The starting design is an antibody Fv modelled against TDRD12, a putative ATP-dependent RNA helicase from Bombyx mori. It sits across several target strands and their neighbouring loops. Every structure and outcome here is a computer prediction, and none comes from an experiment.

Target sequence: LSKPKICWSQNKNTVKLKILIAGIEDYKLKIEDRAVAFSANHCDVEYGFKLELYGVVDVNKSRHSNKGQYVLVTMTKLMCRNWLALT

Starting design: VH: EVQLVQSGAEVKKPGATVKISCKVSGYTFTGYYMHWVQQAPGKGLEWMGWINPNSGYTWVAEKFQGRVTITADTSTDTAYMELSSLRSEDTAVYYCARWDEDWDFGAFDIWGQGTTVTVSS VL: DIQMTQSPSSLSASVGDRVTITCKASQDITSWLNWYQQKPGKAPKLLIYAASSLQSGVPSRFSGSGSGTDFTFTISSLQPEDIATYYCQQYDSFPYTFGGGTKVEIK

Structure prediction before any mutation:
């Protein structure tokens, strides 16, 4: 199971995650209170990961979309403060 | 000065192939995806596909699959789009365009001047 | 694919008029929307990104607003050089798609 490259960014209110798979047609992404899980089959390669997040997110105010060059995950923090790390 | 300079206009017969070049200057060619956009006469803009010049990886819109090949030559900083099995409805202006991307935005910020392809019997 | 419905398809206005163009997305795209200007015989030019942010070098008479599914592009005081076709384009979800365009003319 291959892990895609990821990078992330934040402000006090949100954490954003880029999953660096370009041209993906289909994927599964699940956001939980303190975890995010990804899986996809792309170009005959199976990708997947699960991250245990540093802080708690509001699942109902979080979203994801395929931006073409990557999948963007935008997670709303439950407590508005900077995290020390993604995980 | 950032520029995308496309090859000149072409007149083709149905069934032929056209290959359009897009030469880059003024920025690092491998640092941005290059896209191709079709505009038929009197019509809007329609995305055709893209290439990552760094890896050579491409994606072609479903409408154009099987007929479009997108390539890049990093030794000449030039992208190419080849459209085969030409039909009269492929008569259009074709643009290359750079997609500029960051965390909060993305846009086609630089466009080539366009290449007119006319397909007629 | 996300469908972008742009209206009107054309309009004619006088110099100095306020011009408003709308763009509706078939699903929520938050603020991931651009506006381009294409003058006759020329390539498109980016005017507005992220629904409301003005690109560097673009006159302040151009503005954009909206989020979700409904977006508005405004020229506060139409100038002769604004004769062009204007396109919205979403970049929330690939593949990127454009509105059908609005041709703006001076009467």
């Amino acid at each position: 199971l291959s892990k895609p490259k990821i990078c992330w960014s934040q402000n006090k209110n949100t954490v954003k995650l880029k999953i660096l798979i370009a041209g993906i047609e289909d994927y599964k992404l699940k956001i939980e209170d303190r975890a995010v899980a990804f899986s996809a089959n792309h170009c005959d390669v199976e990708y997947g990961f699960k991250l245990e997040l540093y802080g708690v997110v509001d699942v109902n105010k979080s979203r994801h979309s395929n931006k073409g060059q990557y999948v963007l995950v935008t997670m709303t923090k439950l407590m508005c403060r900077n995290w020390l790390a993604l995980t | 000065e950032v520029q995308l300079v496309q090859s000149g206009a072409e007149v083709k017969k149905p069934g032929a192939t056209v290959k359009i070049s897009c030469k880059v200057s003024g920025y690092t060619f491998t640092g941005y995806y290059m896209h191709w956009v079709q505009q038929a006469p009197g019509k809007g803009l329609e995305w055709m596909g893209w290439i990552n010049p760094n890896s050579g990886y491409t994606w072609v819109a479903e409408k154009f699959q099987g007929r479009v090949t997108i390539t890049a030559d990093t030794s000449t900083d030039t992208a190419y789009m080849e459209l085969s099995s030409l039909r009269s409805e492929d008569t259009a202006v074709y643009y290359c365009a750079r997609w500029d991307e960051d965390w909060d935005f993305g846009a086609f910020d630089i466009w080539g001047q366009g290449t007119t392809v006319t397909v007629s019997s | 694919d996300i469908q972008m419905t742009q209206s009107p398809s054309s309009l004619s206005a006088s110099v100095g008029d306020r011009v408003t163009i709308t763009c509706k997305a078939s699903q929520d795209i938050t603020s991931w929307l651009n506006w381009y200007q294409q003058k006759p015989g020329k390539a498109p030019k980016l005017l507005i990104y992220a629904a409301s942010s003005l690109q560097s070098g673009v006159p302040s008479r151009f503005s954009g607003s909206g989020s979700g599914t409904d977006f508005t592009f405004t020229i506060s005081s139409l100038q002769p050089e604004d004769i062009a076709t204007y396109y919205c384009q979403q970049y929330d979800s690939f593949p990127y798609t454009f509105g059908g365009g609005t041709k703006v003319e001076i009467k």

Binder residues are marked HC (heavy chain) or LC (light chain), and unmarked residues belong to the target. Numbering is sequential along each chain and follows no antibody scheme.

In CDR-H3, HC Trp103 lies on the strands, HC Asp104 pairs with Lys16, and HC Glu101 hydrogen-bonds to Tyr70. Aromatic residues from the other heavy-chain loops gather around Ala22 and Gly23, while the light chain follows the stretch from Arg63 to Gly68. Each design below is built on, and compared with, the best so far, called the template.

## Design 1: HC W103E

Does the HC W103E swap gain or lose predicted affinity?

Result: It loses a great deal of predicted affinity. HC Trp103 covers a patch formed by Cys7, Trp8, Ser9, Lys16, Leu17, Lys18 and Leu72. With glutamate, the binder cannot be placed reliably. The nearby lysines might seem to invite an acid, but the patch probably needs the broad nonpolar face of the ring.

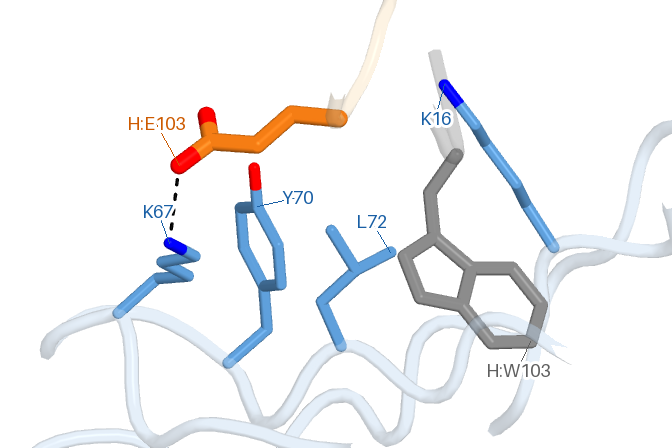
HC W103E is shown with the old binder laid onto the new pose, the old side chain gray, the new one orange, and target Lys16, Lys67, Tyr70 and Leu72 blue. The close-ups each come from a single predicted structure, whose polar contacts are dashed; the discussion ignores those that don't recur across predictions.

## Design 2: HC E101W

Would HC E101W bind the target less well than the template?

Result: Yes, it is predicted to bind far less well. HC Glu101 both hydrogen-bonds to Tyr70 and rests against it, whereas the tryptophan variant has no dependable binding position. Added bulk and the loss of a hydrogen-bond acceptor are both plausible causes.

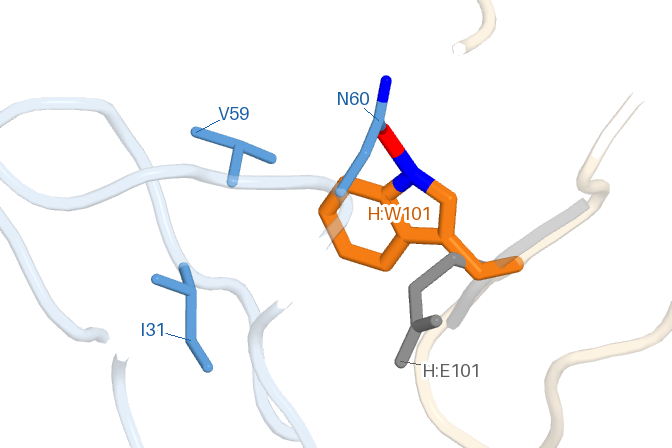
HC W101, from the E101W swap, appears with target Ile31, Val59 and Asn60, the old binder overlaid on the new pose.

## Design 3: HC E101N

Is HC E101N likely to hurt the interaction?

Result: Yes, it is expected to hurt badly. The glutamate's contact with Tyr70 again gives way to an uncertain complex. Asparagine is small and can form hydrogen bonds, so bulk cannot explain both losses at this position. Both swaps remove a negative charge, which suggests that the carboxylate matters.

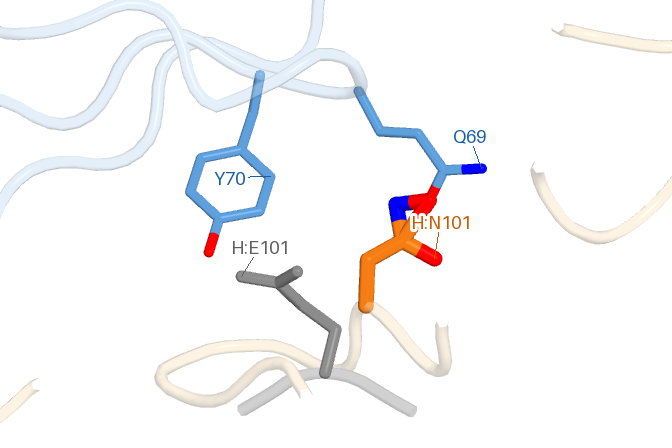
HC E101N is shown beside target Gln69 and Tyr70.

## Design 4: HC E101D

What is the call on HC E101D: keep, cut or indifferent?

Result: Keep; predicted binding improves slightly. Aspartate preserves both the hydrogen bond and the packing with Tyr70, supporting the idea that this site prefers an acid. Its shorter side chain may be easier to hold still, though the unchanged contacts do not explain the small gain. HC Asp101 joins the template.

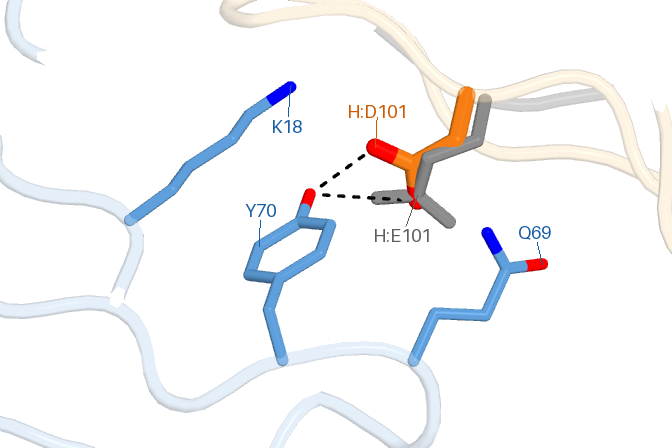
HC E101D is shown with target Lys18, Gln69 and Tyr70.

## Design 5: LC T30A and S93A

Where does the design with LC T30A and LC S93A land relative to the template?

Result: On par in predicted binding. LC Thr30 rests against Arg63, which alanine only grazes. LC Ser93 merely brushes Ser65 and Asn66, and its replacement stays marginal. Elsewhere, LC Asp28 gains a backbone hydrogen bond with Arg63, while HC Tyr33 loses contact with Ala22. Neither of the removed hydroxyls seems essential, and neither swap is carried forward.

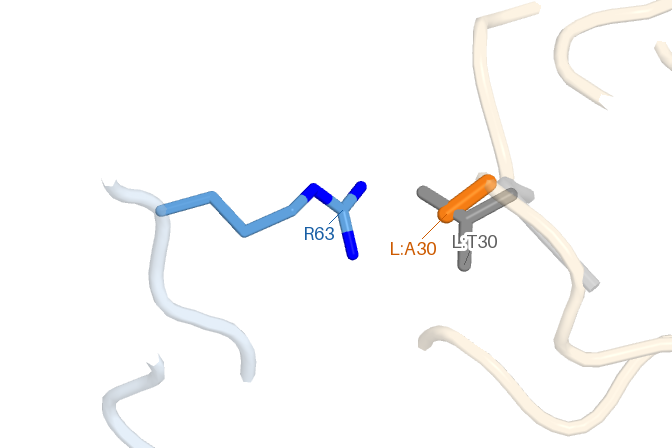
LC T30A is shown next to target Arg63.

## Design 6: HC W103E and LC D92E

Does combining HC W103E with LC D92E raise or lower predicted affinity?

Result: Computed affinity falls sharply. In the template, HC Trp103 covers the strands, while LC Asp92 forms salt bridges with Arg63 and Lys67 and backbone hydrogen bonds with Ser65 and Lys67. No trustworthy arrangement emerges for the double swap. HC W103E was already very damaging alone, so this says little about whether the light chain tolerates the longer acid.

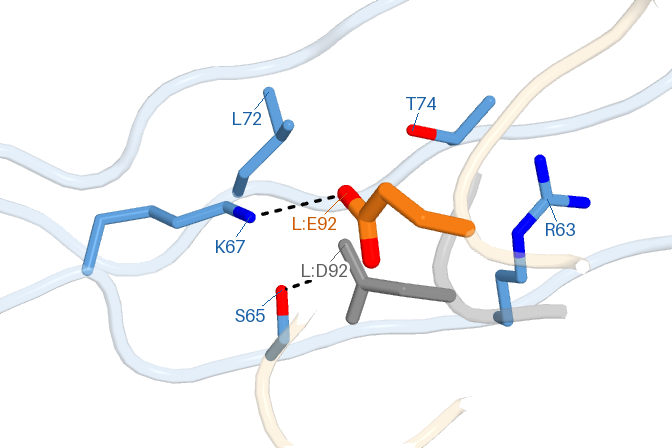
LC D92E appears with target Arg63, Ser65, Lys67, Leu72 and Thr74, the old binder superimposed on the new pose.

## Design 7: HC W59K and LC T30S

Would a design with HC W59K and LC T30S bind less well than the template?

Result: No, it is predicted to bind better. In the current template, HC Trp59 of CDR-H2 only skims Gly23. Lysine lies against that glycine, hydrogen-bonds to its backbone and forms a salt bridge with Glu25. Meanwhile, LC Ser30 retains little of the threonine's contact with Arg63, and HC Trp103 loses Leu17.

The new charge pair is a plausible source of the gain, but neither swap is tested alone, so the credit cannot be assigned. Both enter the template.

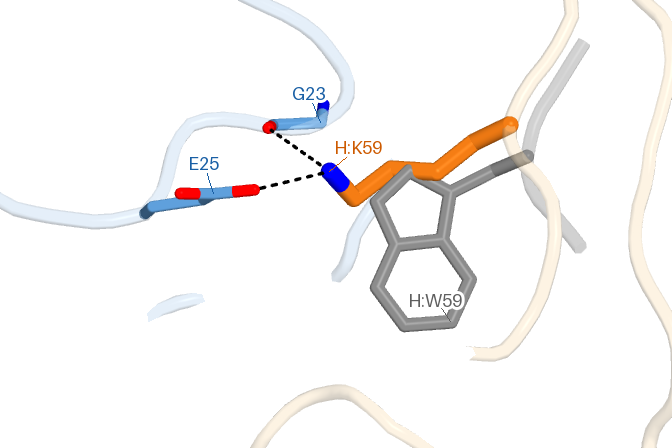
HC W59K is shown with target Gly23 and Glu25.

## Design 8: LC W32H

Should we expect LC W32H to harm the interaction?

Result: No, the modelled interaction stays about as strong. LC Trp32, in CDR-L1, leans on Lys67 and Leu72. Histidine gives up Leu72 but keeps Lys67 and adds a hydrogen bond to it. LC Tyr91 and LC Asp92 lose their backbone hydrogen bonds with that lysine, although the tyrosine now presses against it.

Further away, HC Trp103 regains Leu17 and adds a backbone hydrogen bond with Tyr70, while HC Trp50 loses Gln69. These changes appear to cancel, and the template is unchanged.

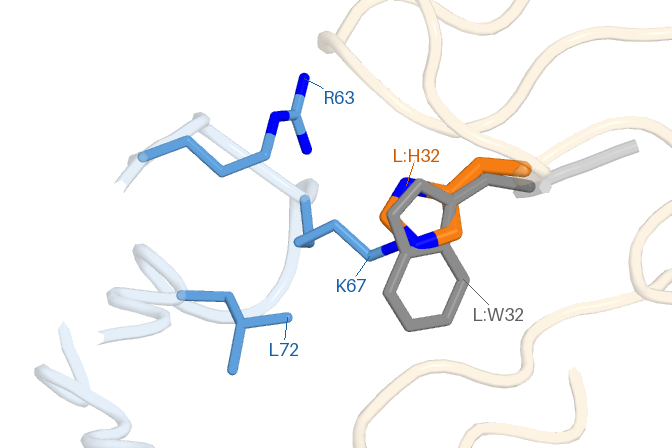
LC W32H is shown among target Arg63, Lys67 and Leu72.

## Design 9: HC W50G

Keep, cut or indifferent: which fits HC W50G?

Result: Cut; predicted binding is far worse. In the template, HC Trp50 of CDR-H2 spans two target loops, touching Ala22 and Gly23 on one and Gly68 and Gln69 on the other. Glycine makes no consistent contact, and the binder sits differently. The flat ring probably suits the backbone exposed by these small target residues, helping to set the binder's orientation.

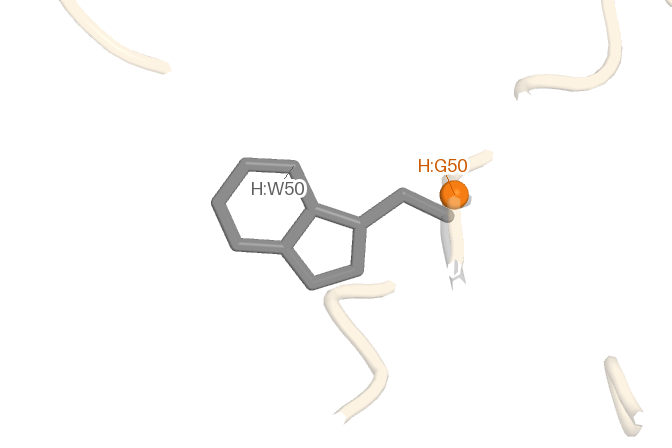
HC W50G is shown with the old binder laid onto the new pose.

## Design 10: HC W50Y

Does HC W50Y land above, below or level with the template?

Result: Far below it in predicted binding. The binder again shifts, and in place of tryptophan's contacts with both loops, tyrosine only brushes Lys61. Being aromatic seems insufficient here. Together with the glycine result, this points to a need for the size and shape of tryptophan's double ring.

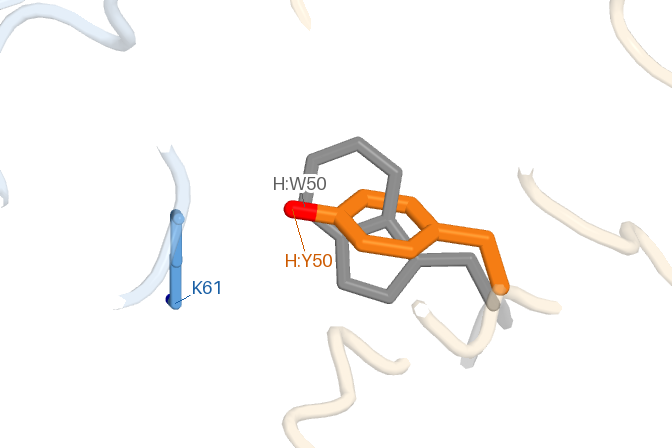
HC W50Y appears with target Lys61, the old binder overlaid on the new pose.

## Design 11: LC Y91K

Does the LC Y91K variant gain or lose predicted affinity?

Result: It loses heavily in modelled affinity. LC Tyr91, in CDR-L3, makes a backbone hydrogen bond with Lys67. Lysine instead makes one with Asn11, in a different binding arrangement. A backbone contact does not make a side chain dispensable: the ring may support the loop, or a positive charge may be unwelcome near Lys67.

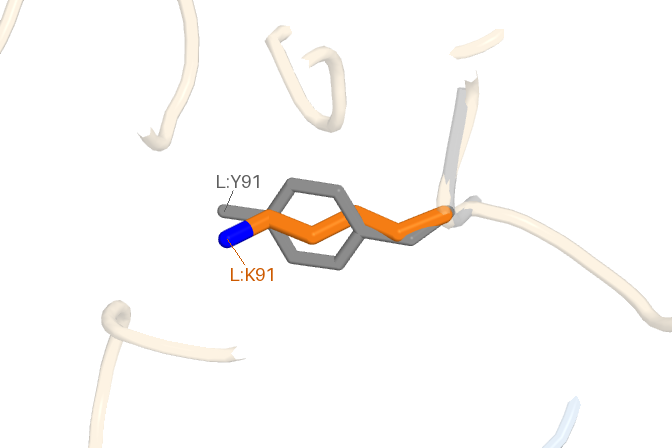
LC Y91K is shown with the old binder superimposed on the new pose.

## Design 12: LC W32Y

Would LC W32Y bind more weakly than the template?

Result: No, it is predicted to bind far better. Where tryptophan rests on Lys67 and Leu72, tyrosine makes only glancing contact with them and with Lys16, Arg63 and Thr74. LC Asp28 gains a backbone hydrogen bond with Arg63. LC Asp92 gains a hydrogen bond to Ser65, but loses its salt bridge and backbone hydrogen bond with Lys67.

These exchanges do not readily explain so large a gain. Tyrosine may let the neighbouring loops settle better, but shrinking the ring cannot be the whole reason, since histidine brings no benefit. LC Tyr32 joins the template.

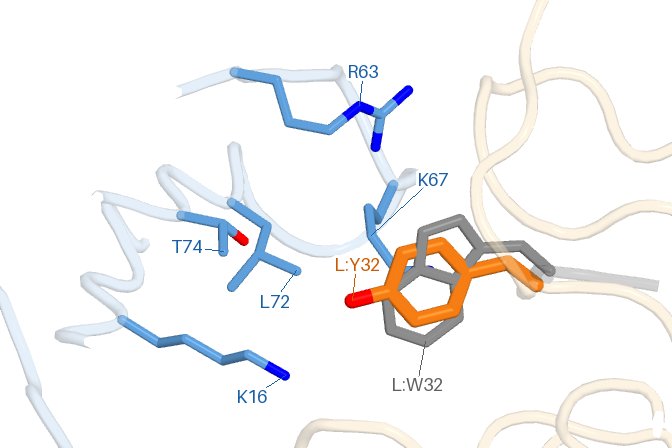
LC W32Y is shown with target Lys16, Arg63, Lys67, Leu72 and Thr74.

## Design 13: LC D92Y

Is LC D92Y likely to hurt binding?

Result: Yes, predicted binding suffers greatly. LC Asp92 pairs with Arg63 and hydrogen-bonds to Ser65. Tyrosine lies against Ser65 and makes backbone hydrogen bonds with it and Lys67, but the salt bridge and side-chain hydrogen bond disappear.

The heavy chain is affected too: HC Asp101 loses Tyr70 and HC Trp50 loses Gly23, while HC Tyr57 and HC Trp103 gain hydrogen bonds involving backbone. The new bonds apparently cannot replace what the acids provide.

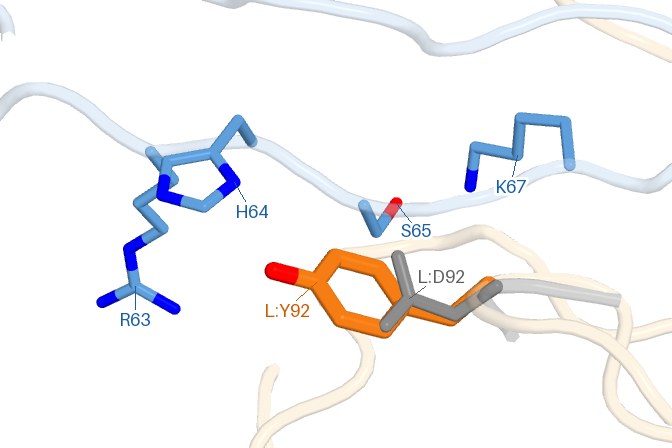
LC D92Y is shown alongside target Arg63, His64, Ser65 and Lys67.

## Design 14: HC D104Q

What is the verdict on HC D104Q: keep, cut or indifferent?

Result: Cut; computed binding is much worse. HC Asp104 forms a salt bridge with Lys16, at the patch covered by HC Trp103. With the longer, neutral glutamine, no convincing complex emerges. The charge pair probably helps hold CDR-H3 on the strands, although the change in length could also matter.

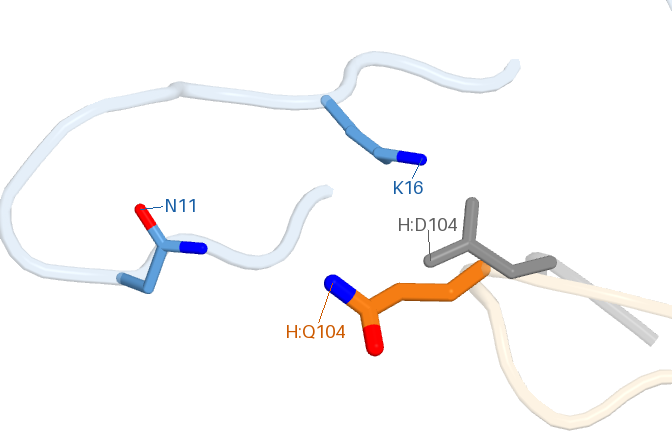
HC D104Q is shown with target Asn11 and Lys16.

## Design 15: HC W103Y

Where does HC W103Y stand relative to the template?

Result: Far below it in expected binding. HC Trp103 lies across Cys7, Trp8, Ser9, Lys16, Lys18 and Leu72, and tyrosine leaves the binder's placement uncertain. Since neither glutamate nor a smaller aromatic can stand in, the patch likely needs tryptophan's full breadth.

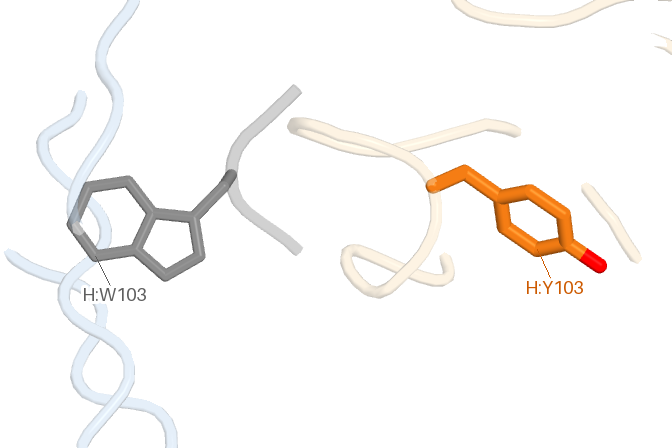
HC W103Y is shown with the old binder laid onto the new pose.

## What this target wants

The best overall is design 12, which carries HC W59K, HC E101D, LC T30S and LC W32Y. It is predicted to bind far better than the start, and its interface is modelled with confidence.

Final design: VH: EVQLVQSGAEVKKPGATVKISCKVSGYTFTGYYMHWVQQAPGKGLEWMGWINPNSGYTKVAEKFQGRVTITADTSTDTAYMELSSLRSEDTAVYYCARWDDDWDFGAFDIWGQGTTVTVSS VL: DIQMTQSPSSLSASVGDRVTITCKASQDISSYLNWYQQKPGKAPKLLIYAASSLQSGVPSRFSGSGSGTDFTFTISSLQPEDIATYYCQQYDSFPYTFGGGTKVEIK

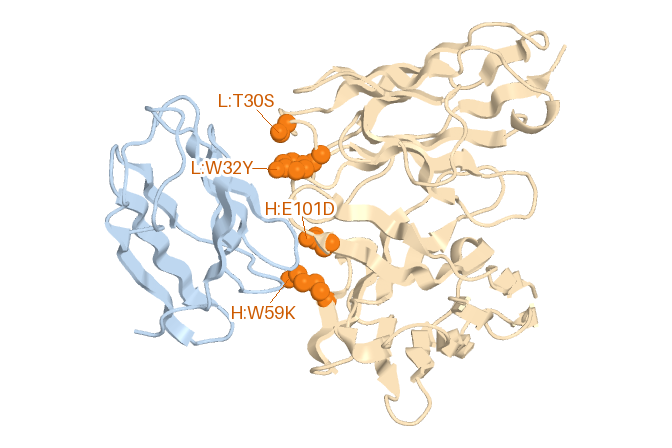
The whole final complex is shown with the target pale blue, the binder pale orange and the side chains that differ from the start as orange spheres.

The predictions favour tryptophan at HC 103, covering the strands, and at HC 50, bridging the Ala22 and Gly68 loops. Around these they favour acids: HC Asp104 facing Lys16, LC Asp92 facing Arg63 and Ser65, and HC Asp101 facing Tyr70, where aspartate slightly outdoes glutamate. Lysine at HC 59 complements Glu25, though its benefit is seen only together with LC T30S.

On the light chain, tyrosine is the preferred residue of those tried at positions 32 and 91, while 30 and 93 tolerate small replacements. LC Phe94 and LC Tyr96 hold the backbone of Asn66 and Lys67, and HC Tyr33 and HC Tyr57 rest on the target loops, but these positions are untested.

The predictions argue against replacing either anchoring tryptophan, even with tyrosine, against neutralising the acids at HC 101, HC 104 or LC 92, and against placing lysine at LC 91, beside the target's own Lys67.